User: The target is Group-specific protein from Bacillus.

Target sequence: MSKFNSDVQGVLQRILKEKQPELLWIVNCRDFSILEIETIHELRDILADELIEKGFDEQDNINDFGRDLEKLIDVFGDLLP

Starting antibody Fv, numbered sequentially along each chain: VH: QVQLQESGPGLVKPSETLSLTCTVSGFPFEQNTVHWVRQAPGKGLEWLGVIEVGEDAVYNTPFTSRLTISVDTSKNQFSLKLSSVTAADTAVYYCARLGSIDGGHWGQGTLVTVSS VL: EIVLTQSPDFQSVTPKEKVTITCRASQSIRDRLHWYQQKPDQSPKLLIKHASTLESGIPSRFSGSGSGTDFTLTINSLEAEDAATYYCQQNYDTPYTFGQGTKLEIK

Predicted starting complex, target first:
Amino acid sequence: MSKFNSDVQGVLQRILKEKQPELLWIVNCRDFSILEIETIHELRDILADELIEKGFDEQDNINDFGRDLEKLIDVFGDLLP
Amino acid sequence: QVQLQESGPGLVKPSETLSLTCTVSGFPFEQNTVHWVRQAPGKGLEWLGVIEVGEDAVYNTPFTSRLTISVDTSKNQFSLKLSSVTAADTAVYYCARLGSIDGGHWGQGTLVTVSS
Amino acid sequence: EIVLTQSPDFQSVTPKEKVTITCRASQSIRDRLHWYQQKPDQSPKLLIKHASTLESGIPSRFSGSGSGTDFTLTINSLEAEDAATYYCQQNYDTPYTFGQGTKLEIK
């Protein structure tokens, strides 16, 4: 994946600014192969927490935000060996 | 080896603006994120805010009207300005890294005294 | 805002004894709880990260446990040099917050 599309990139930026600002540089990173495995796990943990907290409606159906989060979790998951 | 160093005047008059800088080394500048924390004499630690290069700052709620955290990319420096200071703003001010991956790095702190 | 409440505020302890300090978060923060030691006129020093991971160079008599809302710092066999103020800190969500501190003195 060359870059996030604009919708998903904005979601990631907003989450990291609130949760882990030290990782914000990753939003504009051109080469994800430089990410350490520990960093990838931390990103996925943050995104999974947001999915649980805000990614579902009151009927436990995934909402649009949750679908964006699942895409992000998968993007970073594909970088793991 | 990440290193942070605060600097600025140690004495500020009431109602004026406190102004500090922080320099960071041991990390690529474009990936730097600096948190500001203060500690009034004999009191606990208080998180003021954070900035990452290229992003707007995030502030602790009580300080949103008086606090400006910024970065000067031409000098590779992070700055803190706190306006309209009172004696309650007397504290040691720290810049720090507090993230999950590379946290636990603090400057030595600089005491700022607001003298009426 | 996530409030961290430490207990006790102050404790006077005999050398060689076990010391337990607790930190309670106002909401779940998973394992994003870190412990710092601060001696007079010094910057805070990271002891334990992610609730239970001992930072490099910290004596093994320090340990941490807990997850969610309830966390504990333990000092096994207290040394004189351990007299300090201890803080818990969360980086689960901004604003990051600290506990009010626990001051340990040696009897």

Model: All structures and binding effects discussed here are computed predictions, not measurements.

User: For the first round, classify light-chain p.Asn91His as affinity-enhancing, affinity-reducing or neutral.

Model: Affinity-reducing, by prediction, so the starting design remains the parent, the best so far. Both asparagine and histidine only graze target Lys19 and Gln20. Elsewhere, heavy-chain Glu52 gains packing against target Trp25, but heavy-chain His35 and Ser100 lose theirs against target Glu22 and Glu42, respectively, which may explain the decline.

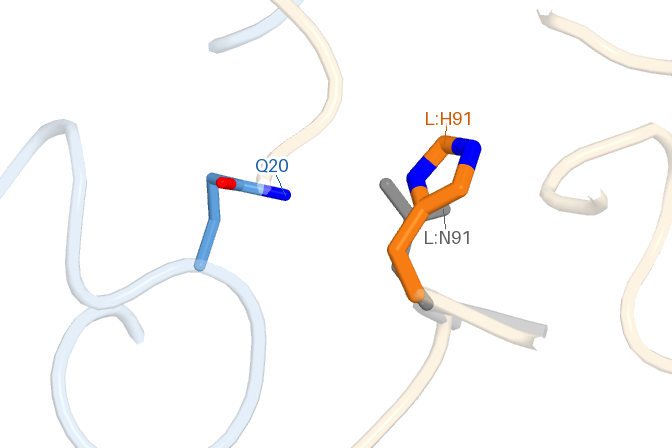
Light-chain p.Asn91His beside target Gln20, with the old side chain gray, the new one orange and the target blue. Only one of the repeated predictions is pictured each time, with dashes for its possible hydrogen bonds; the description keeps to bonds found in a majority of the models.

User: Is heavy-chain p.Asp56Leu, p.Gly99Tyr and p.Ser100His with light-chain p.Tyr92Gln worth pursuing?

Model: No, predicted binding is far worse, with no reliable placement on the target. In the parent, heavy-chain Asp56 and Gly99 hydrogen-bond through their backbones to target Lys17 and Glu22. Heavy-chain Ser100 bonds to target Gln20 and Glu42, and light-chain Tyr92 to target Glu53. Larger rings may crowd CDR-H3, but no single mutation can be blamed.

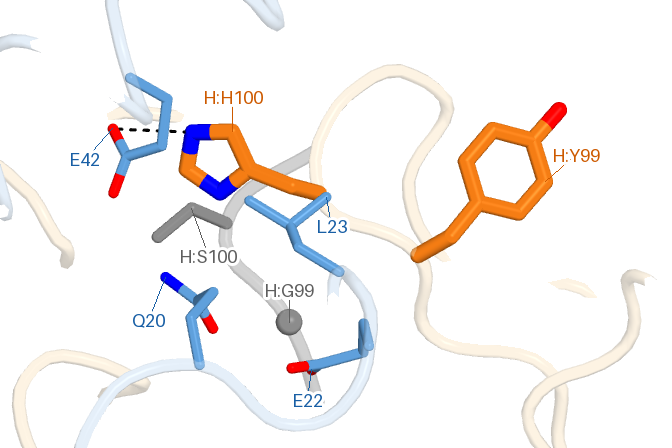
Heavy-chain p.Ser100His and p.Gly99Tyr with target Gln20, Glu22, Leu23 and Glu42.

User: Up, down or flat: how does light-chain p.Arg32His affect binding?

Model: Sharply down in the prediction, which yields no trustworthy complex. The parent's CDR-L1 arginine forms a salt bridge with target Glu42. Histidine, shorter and mostly uncharged, probably cannot replace it on this acidic surface.

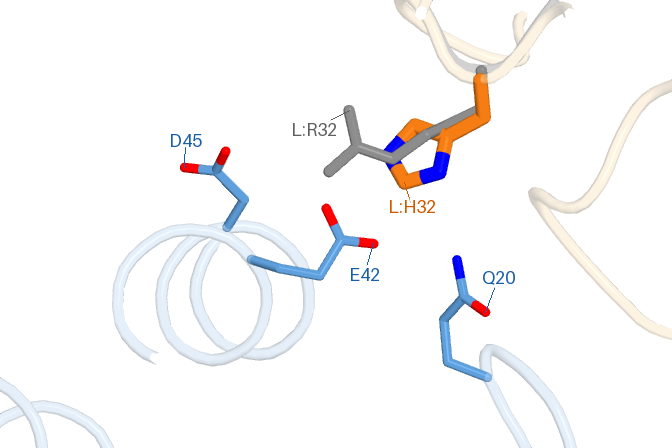
Light-chain p.Arg32His with target Gln20, Glu42 and Asp45.

User: Rate heavy-chain p.Val50Ile for binding.

Model: Very harmful, the prediction suggests. This CDR-H2 valine rests against target Pro21. Isoleucine adds only a methylene group, so the space may be tight, though the variant's position is too uncertain to show a clash.

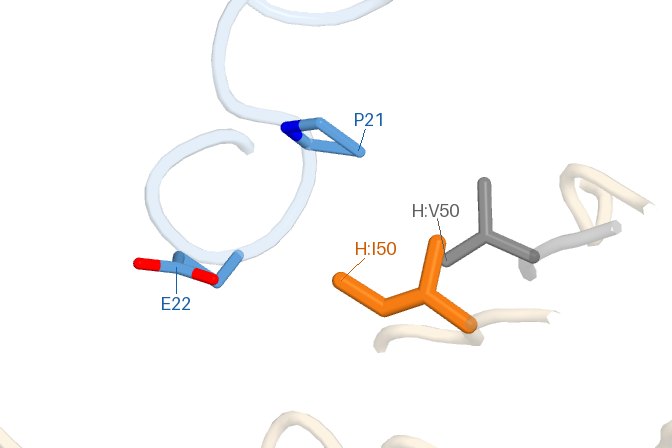
Heavy-chain p.Val50Ile with target Pro21 and Glu22.

User: After heavy-chain p.Thr33His and p.Glu52Ile with light-chain p.Arg30Tyr and p.Arg32Tyr, does binding go down?

Model: Yes, predicted binding falls steeply, and no dependable arrangement emerges. In the parent, heavy-chain Thr33 hydrogen-bonds to the backbone of target Pro21, heavy-chain Glu52 touches target Leu24, and light-chain Arg30 and Arg32 pair with target Asp49 and Glu42. Tyrosines cannot form those salt bridges, one possible cause among several.

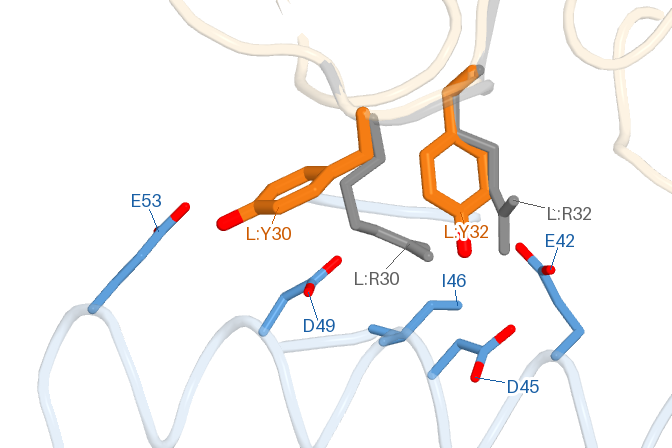
Light-chain p.Arg32Tyr and p.Arg30Tyr, overlaid on the parent's pose, near target Glu42, Asp45 and Asp49.

User: Is the interaction likely to be reinforced by light-chain p.Asn91Phe?

Model: Yes, it is predicted to strengthen, and this variant becomes the parent. Phenylalanine still only brushes target Lys19 and Gln20. However, heavy-chain Arg97 gains packing and a salt bridge with target Glu22, while heavy-chain Asp56 loses its backbone hydrogen bond to target Lys17 and heavy-chain Ser100 its side-chain bond to target Gln20. Given histidine's result, a ring alone seems insufficient; a nonpolar one may help settle the neighboring loops.

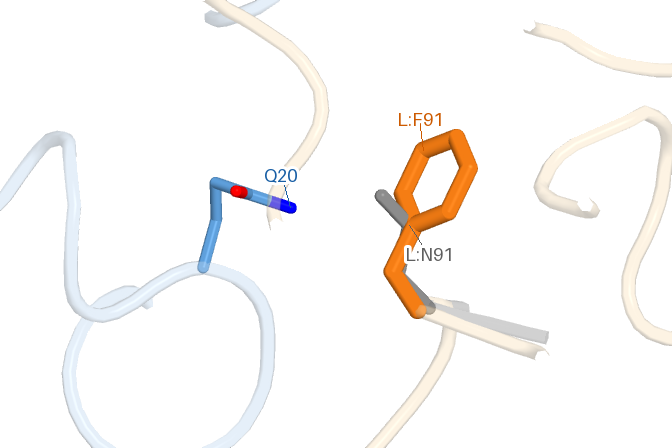
Light-chain p.Asn91Phe beside target Gln20.

User: How would you classify heavy-chain p.Leu98Ile for affinity?

Model: As affinity-reducing in the prediction. Either residue keeps the backbone hydrogen bond to target Glu22, but adjacent heavy-chain Arg97 loses its salt bridge to that glutamate. Branching closer to the backbone may nudge CDR-H3 out of position.

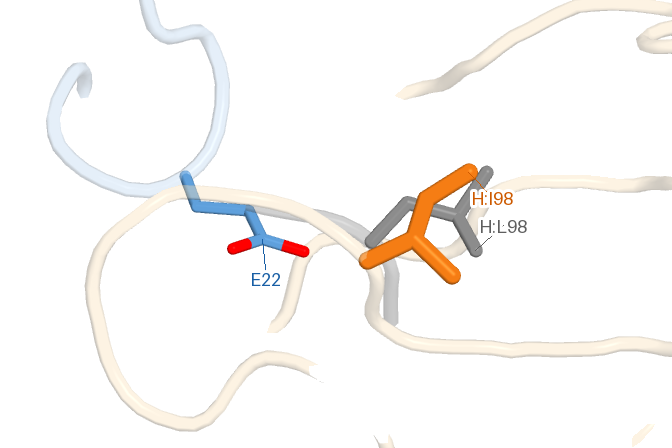
Heavy-chain p.Leu98Ile beside target Glu22.

User: Is heavy-chain p.Leu98Lys worth pursuing?

Model: No, it is expected to bind far worse, and its docking is unresolved. Leucine bonds to target Glu22 through its backbone, which lysine could also do. Taken with the previous round, this suggests that leucine's shape and nonpolar character support the loop.

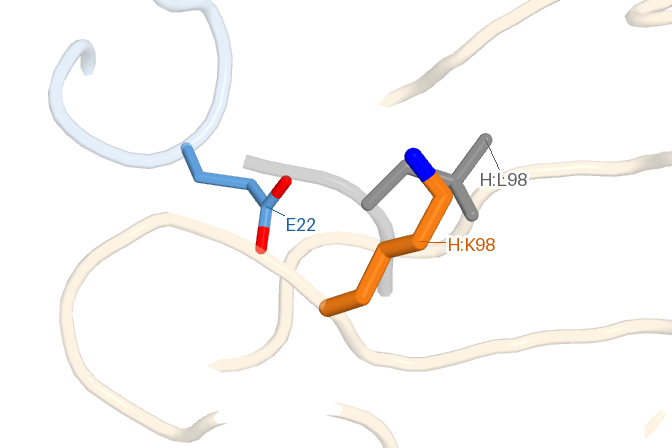
Heavy-chain p.Leu98Lys, overlaid on the parent's pose, beside target Glu22.

User: Does heavy-chain p.Val58Thr send binding up or down, or leave it flat?

Model: Up, as computed, so it joins light-chain Phe91 in the parent. Valine packs against target Lys17, whereas threonine scarcely reaches it, but heavy-chain Asp56 recovers its backbone hydrogen bond to that lysine. A polar side chain of similar size may suit this charged neighborhood better.

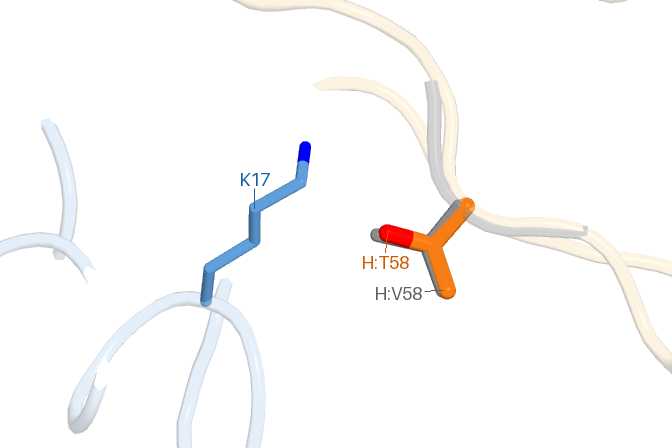
Heavy-chain p.Val58Thr beside target Lys17.

User: Rate heavy-chain p.Glu52Asp, p.Asp56Leu and p.Arg97Lys together with light-chain p.Thr94Val.

Model: Most likely very harmful, with no convincing complex predicted. In the parent, heavy-chain Glu52 lies against target Leu24 and Trp25, heavy-chain Asp56 bonds to target Lys17, and heavy-chain Arg97 touches target Glu22. Light-chain Thr94 hydrogen-bonds to the backbone of target Glu18, partly through a hydroxyl that valine lacks. This round cannot separate their contributions.

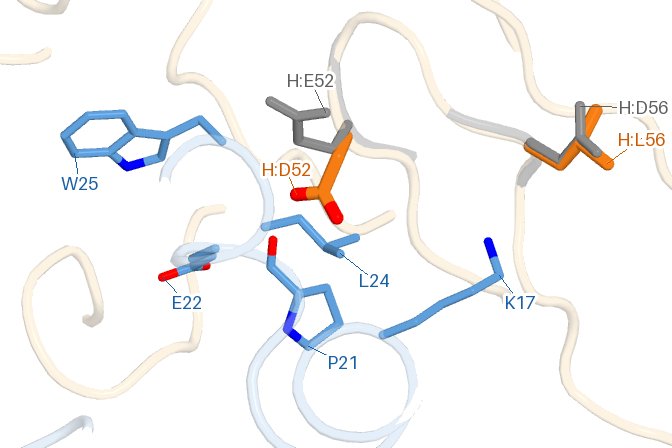
Heavy-chain p.Glu52Asp and p.Asp56Leu, overlaid on the parent's pose, near target Lys17, Pro21, Leu24 and Trp25.

User: Does binding go down after light-chain p.Thr94Leu?

Model: Yes, modelled binding goes down. Leucine preserves the backbone-to-backbone hydrogen bond with target Glu18 and the packing against target Glu18 and Pro21, but loses threonine's hydroxyl bond, a plausible cost. Heavy-chain His35 and light-chain Asp93 also stop packing against target Glu22 and Lys19, respectively.

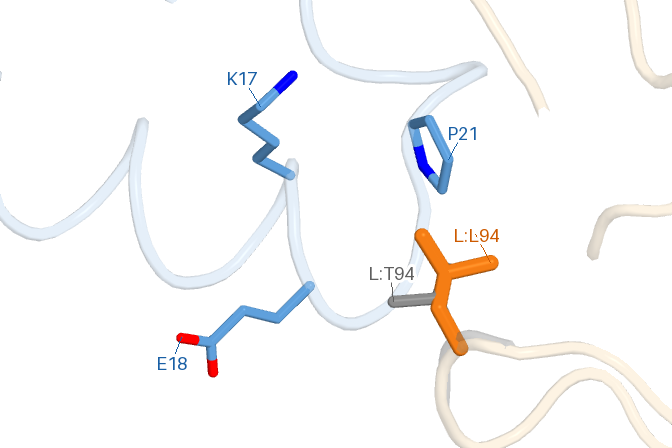
Light-chain p.Thr94Leu with target Lys17, Glu18 and Pro21.

User: Would heavy-chain p.Glu52Ala with light-chain p.Arg30Ser, p.Asp93Lys and p.Thr94Leu reinforce the interaction?

Model: Yes, it is predicted to be reinforced, and all four mutations enter the parent. Heavy-chain Ala52 keeps contact with target Leu24 but not Trp25, and light-chain Ser30 gives up the salt bridge to target Asp49. Light-chain Lys93 still lies against target Lys19, losing aspartate's salt bridge there but also its like-charge proximity to target Glu18. Light-chain Leu94 retains only the backbone bond to target Glu18 and the packing against target Pro21.

Meanwhile, light-chain Tyr92 gains a hydrogen bond and packing with target Lys19, and heavy-chain His35 loses packing with target Glu22. Shedding negative charges near an acidic target may help, though no mutation can be credited individually. Since light-chain p.Thr94Leu alone is unfavorable, the gain presumably depends on its companions.

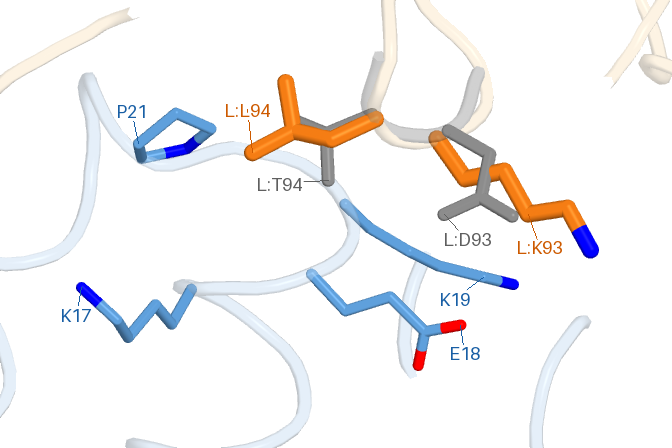
Light-chain p.Thr94Leu and p.Asp93Lys with target Lys17, Glu18, Lys19 and Pro21.

User: Classify heavy-chain p.Gly99Gln and p.Ser100Leu with light-chain p.Arg32Met and p.Phe91Gln.

Model: Strongly affinity-reducing, by prediction, with no clear binding mode. Methionine cannot keep the salt bridges that light-chain Arg32 now makes with target Glu42 and Asp49, nor can leucine supply heavy-chain Ser100's hydroxyl bond to target Glu42. Enlarging heavy-chain Gly99, whose backbone bonds to target Glu22, or removing the light-chain Phe91 ring near target Gln20 could also contribute.

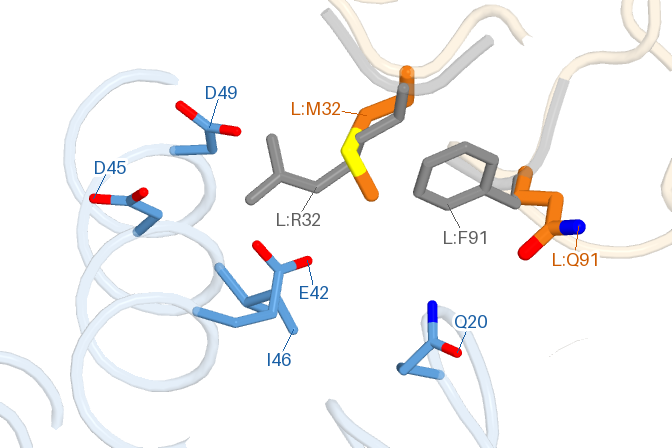
Light-chain p.Arg32Met and p.Phe91Gln, overlaid on the parent's pose, near target Gln20, Glu42 and Asp49.

User: Is it worth pursuing heavy-chain p.Asp56Gln with light-chain p.Arg32Lys, p.Tyr92Lys and p.Leu94Tyr?

Model: No, computed binding is far weaker, and the new contacts cannot be assigned. At stake are heavy-chain Asp56's bond to target Lys17, light-chain Arg32's salt bridges, light-chain Tyr92's bonds to target Lys19 and Glu53, and light-chain Leu94's fit against target Pro21. Lysine keeps arginine's charge without its geometry, but any of these mutations might be responsible.

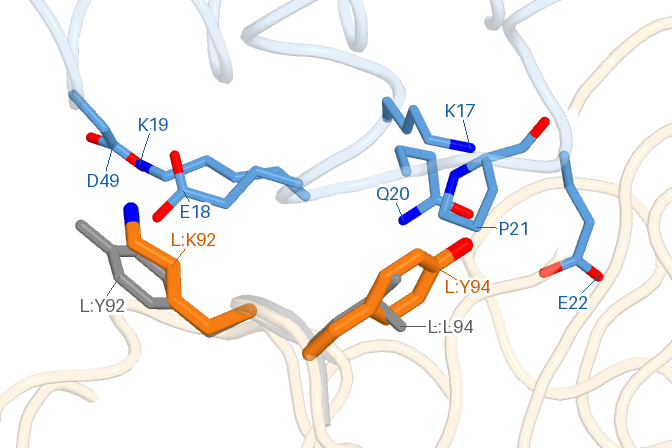
Light-chain p.Tyr92Lys and p.Leu94Tyr, overlaid on the parent's pose, near target Glu18, Lys19, Pro21 and Asp49.

User: Up, down or flat for heavy-chain p.Glu30Met?

Model: About flat in the prediction, so the parent stays. Both residues merely skim target Trp25, suggesting a peripheral position. Heavy-chain Arg97 loses its salt bridge to target Glu22 without an evident penalty.

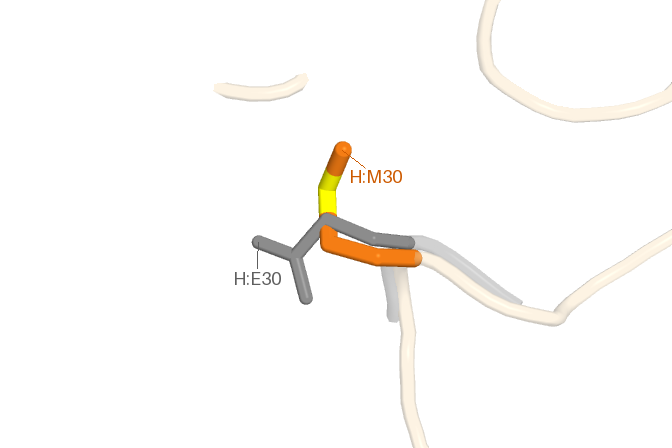
Heavy-chain p.Glu30Met, with no target residue close enough to draw.

User: Rate heavy-chain p.Pro28Ser, p.Glu30Asn, p.Thr33Val and p.Glu55Asp together.

Model: Most likely neutral, according to the prediction, so none is kept. Heavy-chain positions 28 and 30 make little or no contact before or after. Heavy-chain Val33 keeps threonine's packing against target Pro21 and Glu22 but loses its hydrogen bond. Heavy-chain Asp55 trades contacts with target Gln13 and Leu24 for packing and a salt bridge with target Lys17. Heavy-chain Ala52 also leaves target Leu24, and heavy-chain Arg97 loses its bridge to target Glu22. The gains may offset the losses.

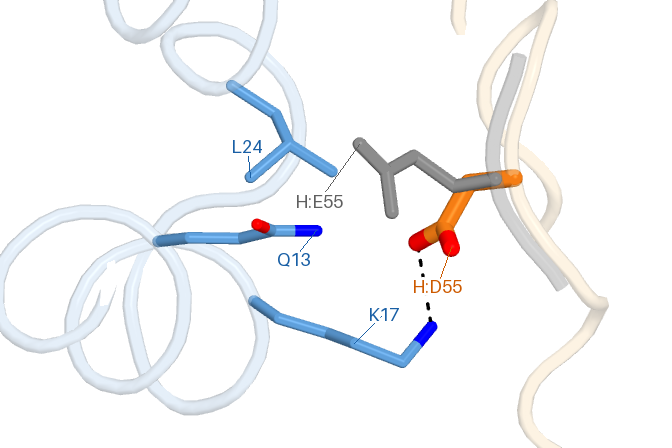
Heavy-chain p.Glu55Asp with target Gln13, Lys17 and Leu24.

User: Which design is best overall?

Model: The current parent, which carries heavy-chain p.Glu52Ala and p.Val58Thr with light-chain p.Arg30Ser, p.Asn91Phe, p.Asp93Lys and p.Thr94Leu. It is predicted to bind far better than the starting design, with a confidently modelled interface.

Final sequence: VH: QVQLQESGPGLVKPSETLSLTCTVSGFPFEQNTVHWVRQAPGKGLEWLGVIAVGEDATYNTPFTSRLTISVDTSKNQFSLKLSSVTAADTAVYYCARLGSIDGGHWGQGTLVTVSS VL: EIVLTQSPDFQSVTPKEKVTITCRASQSISDRLHWYQQKPDQSPKLLIKHASTLESGIPSRFSGSGSGTDFTLTINSLEAEDAATYYCQQFYKLPYTFGQGTKLEIK

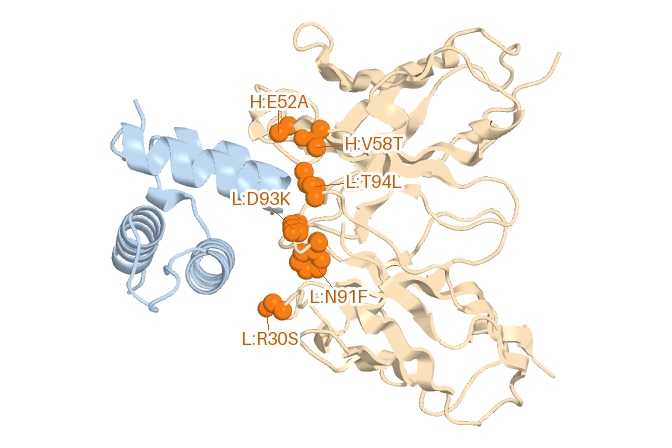
The whole final complex, with the target pale blue, the binder pale orange and side chains that differ from the start as orange spheres.

User: What does this target want from a binder?

Model: The predictions favor a close fit around the target's helical residues from Lys17 to Trp25. Target Pro21 suits the compact heavy-chain Val50 and Thr33. Target Glu22 takes hydrogen bonds from heavy-chain His35 and the backbones of heavy-chain Leu98 and Gly99, with positive charge from heavy-chain Arg97. On the target's acidic helix, Glu42 and Asp49 favor light-chain Arg32, while the hydroxyls of heavy-chain Ser100 and light-chain Tyr92 reach target Glu42 and Glu53.

Around that core, the predictions favor a nonpolar ring at light-chain 91 and a small polar residue at heavy-chain 58. Heavy-chain Ala52 and light-chain Ser30, Lys93 and Leu94 are supported only as a set. The predictions argue against replacing light-chain Arg32 or heavy-chain Leu98, enlarging heavy-chain Val50 and, less certainly, adding bulk at heavy-chain Gly99 and Ser100.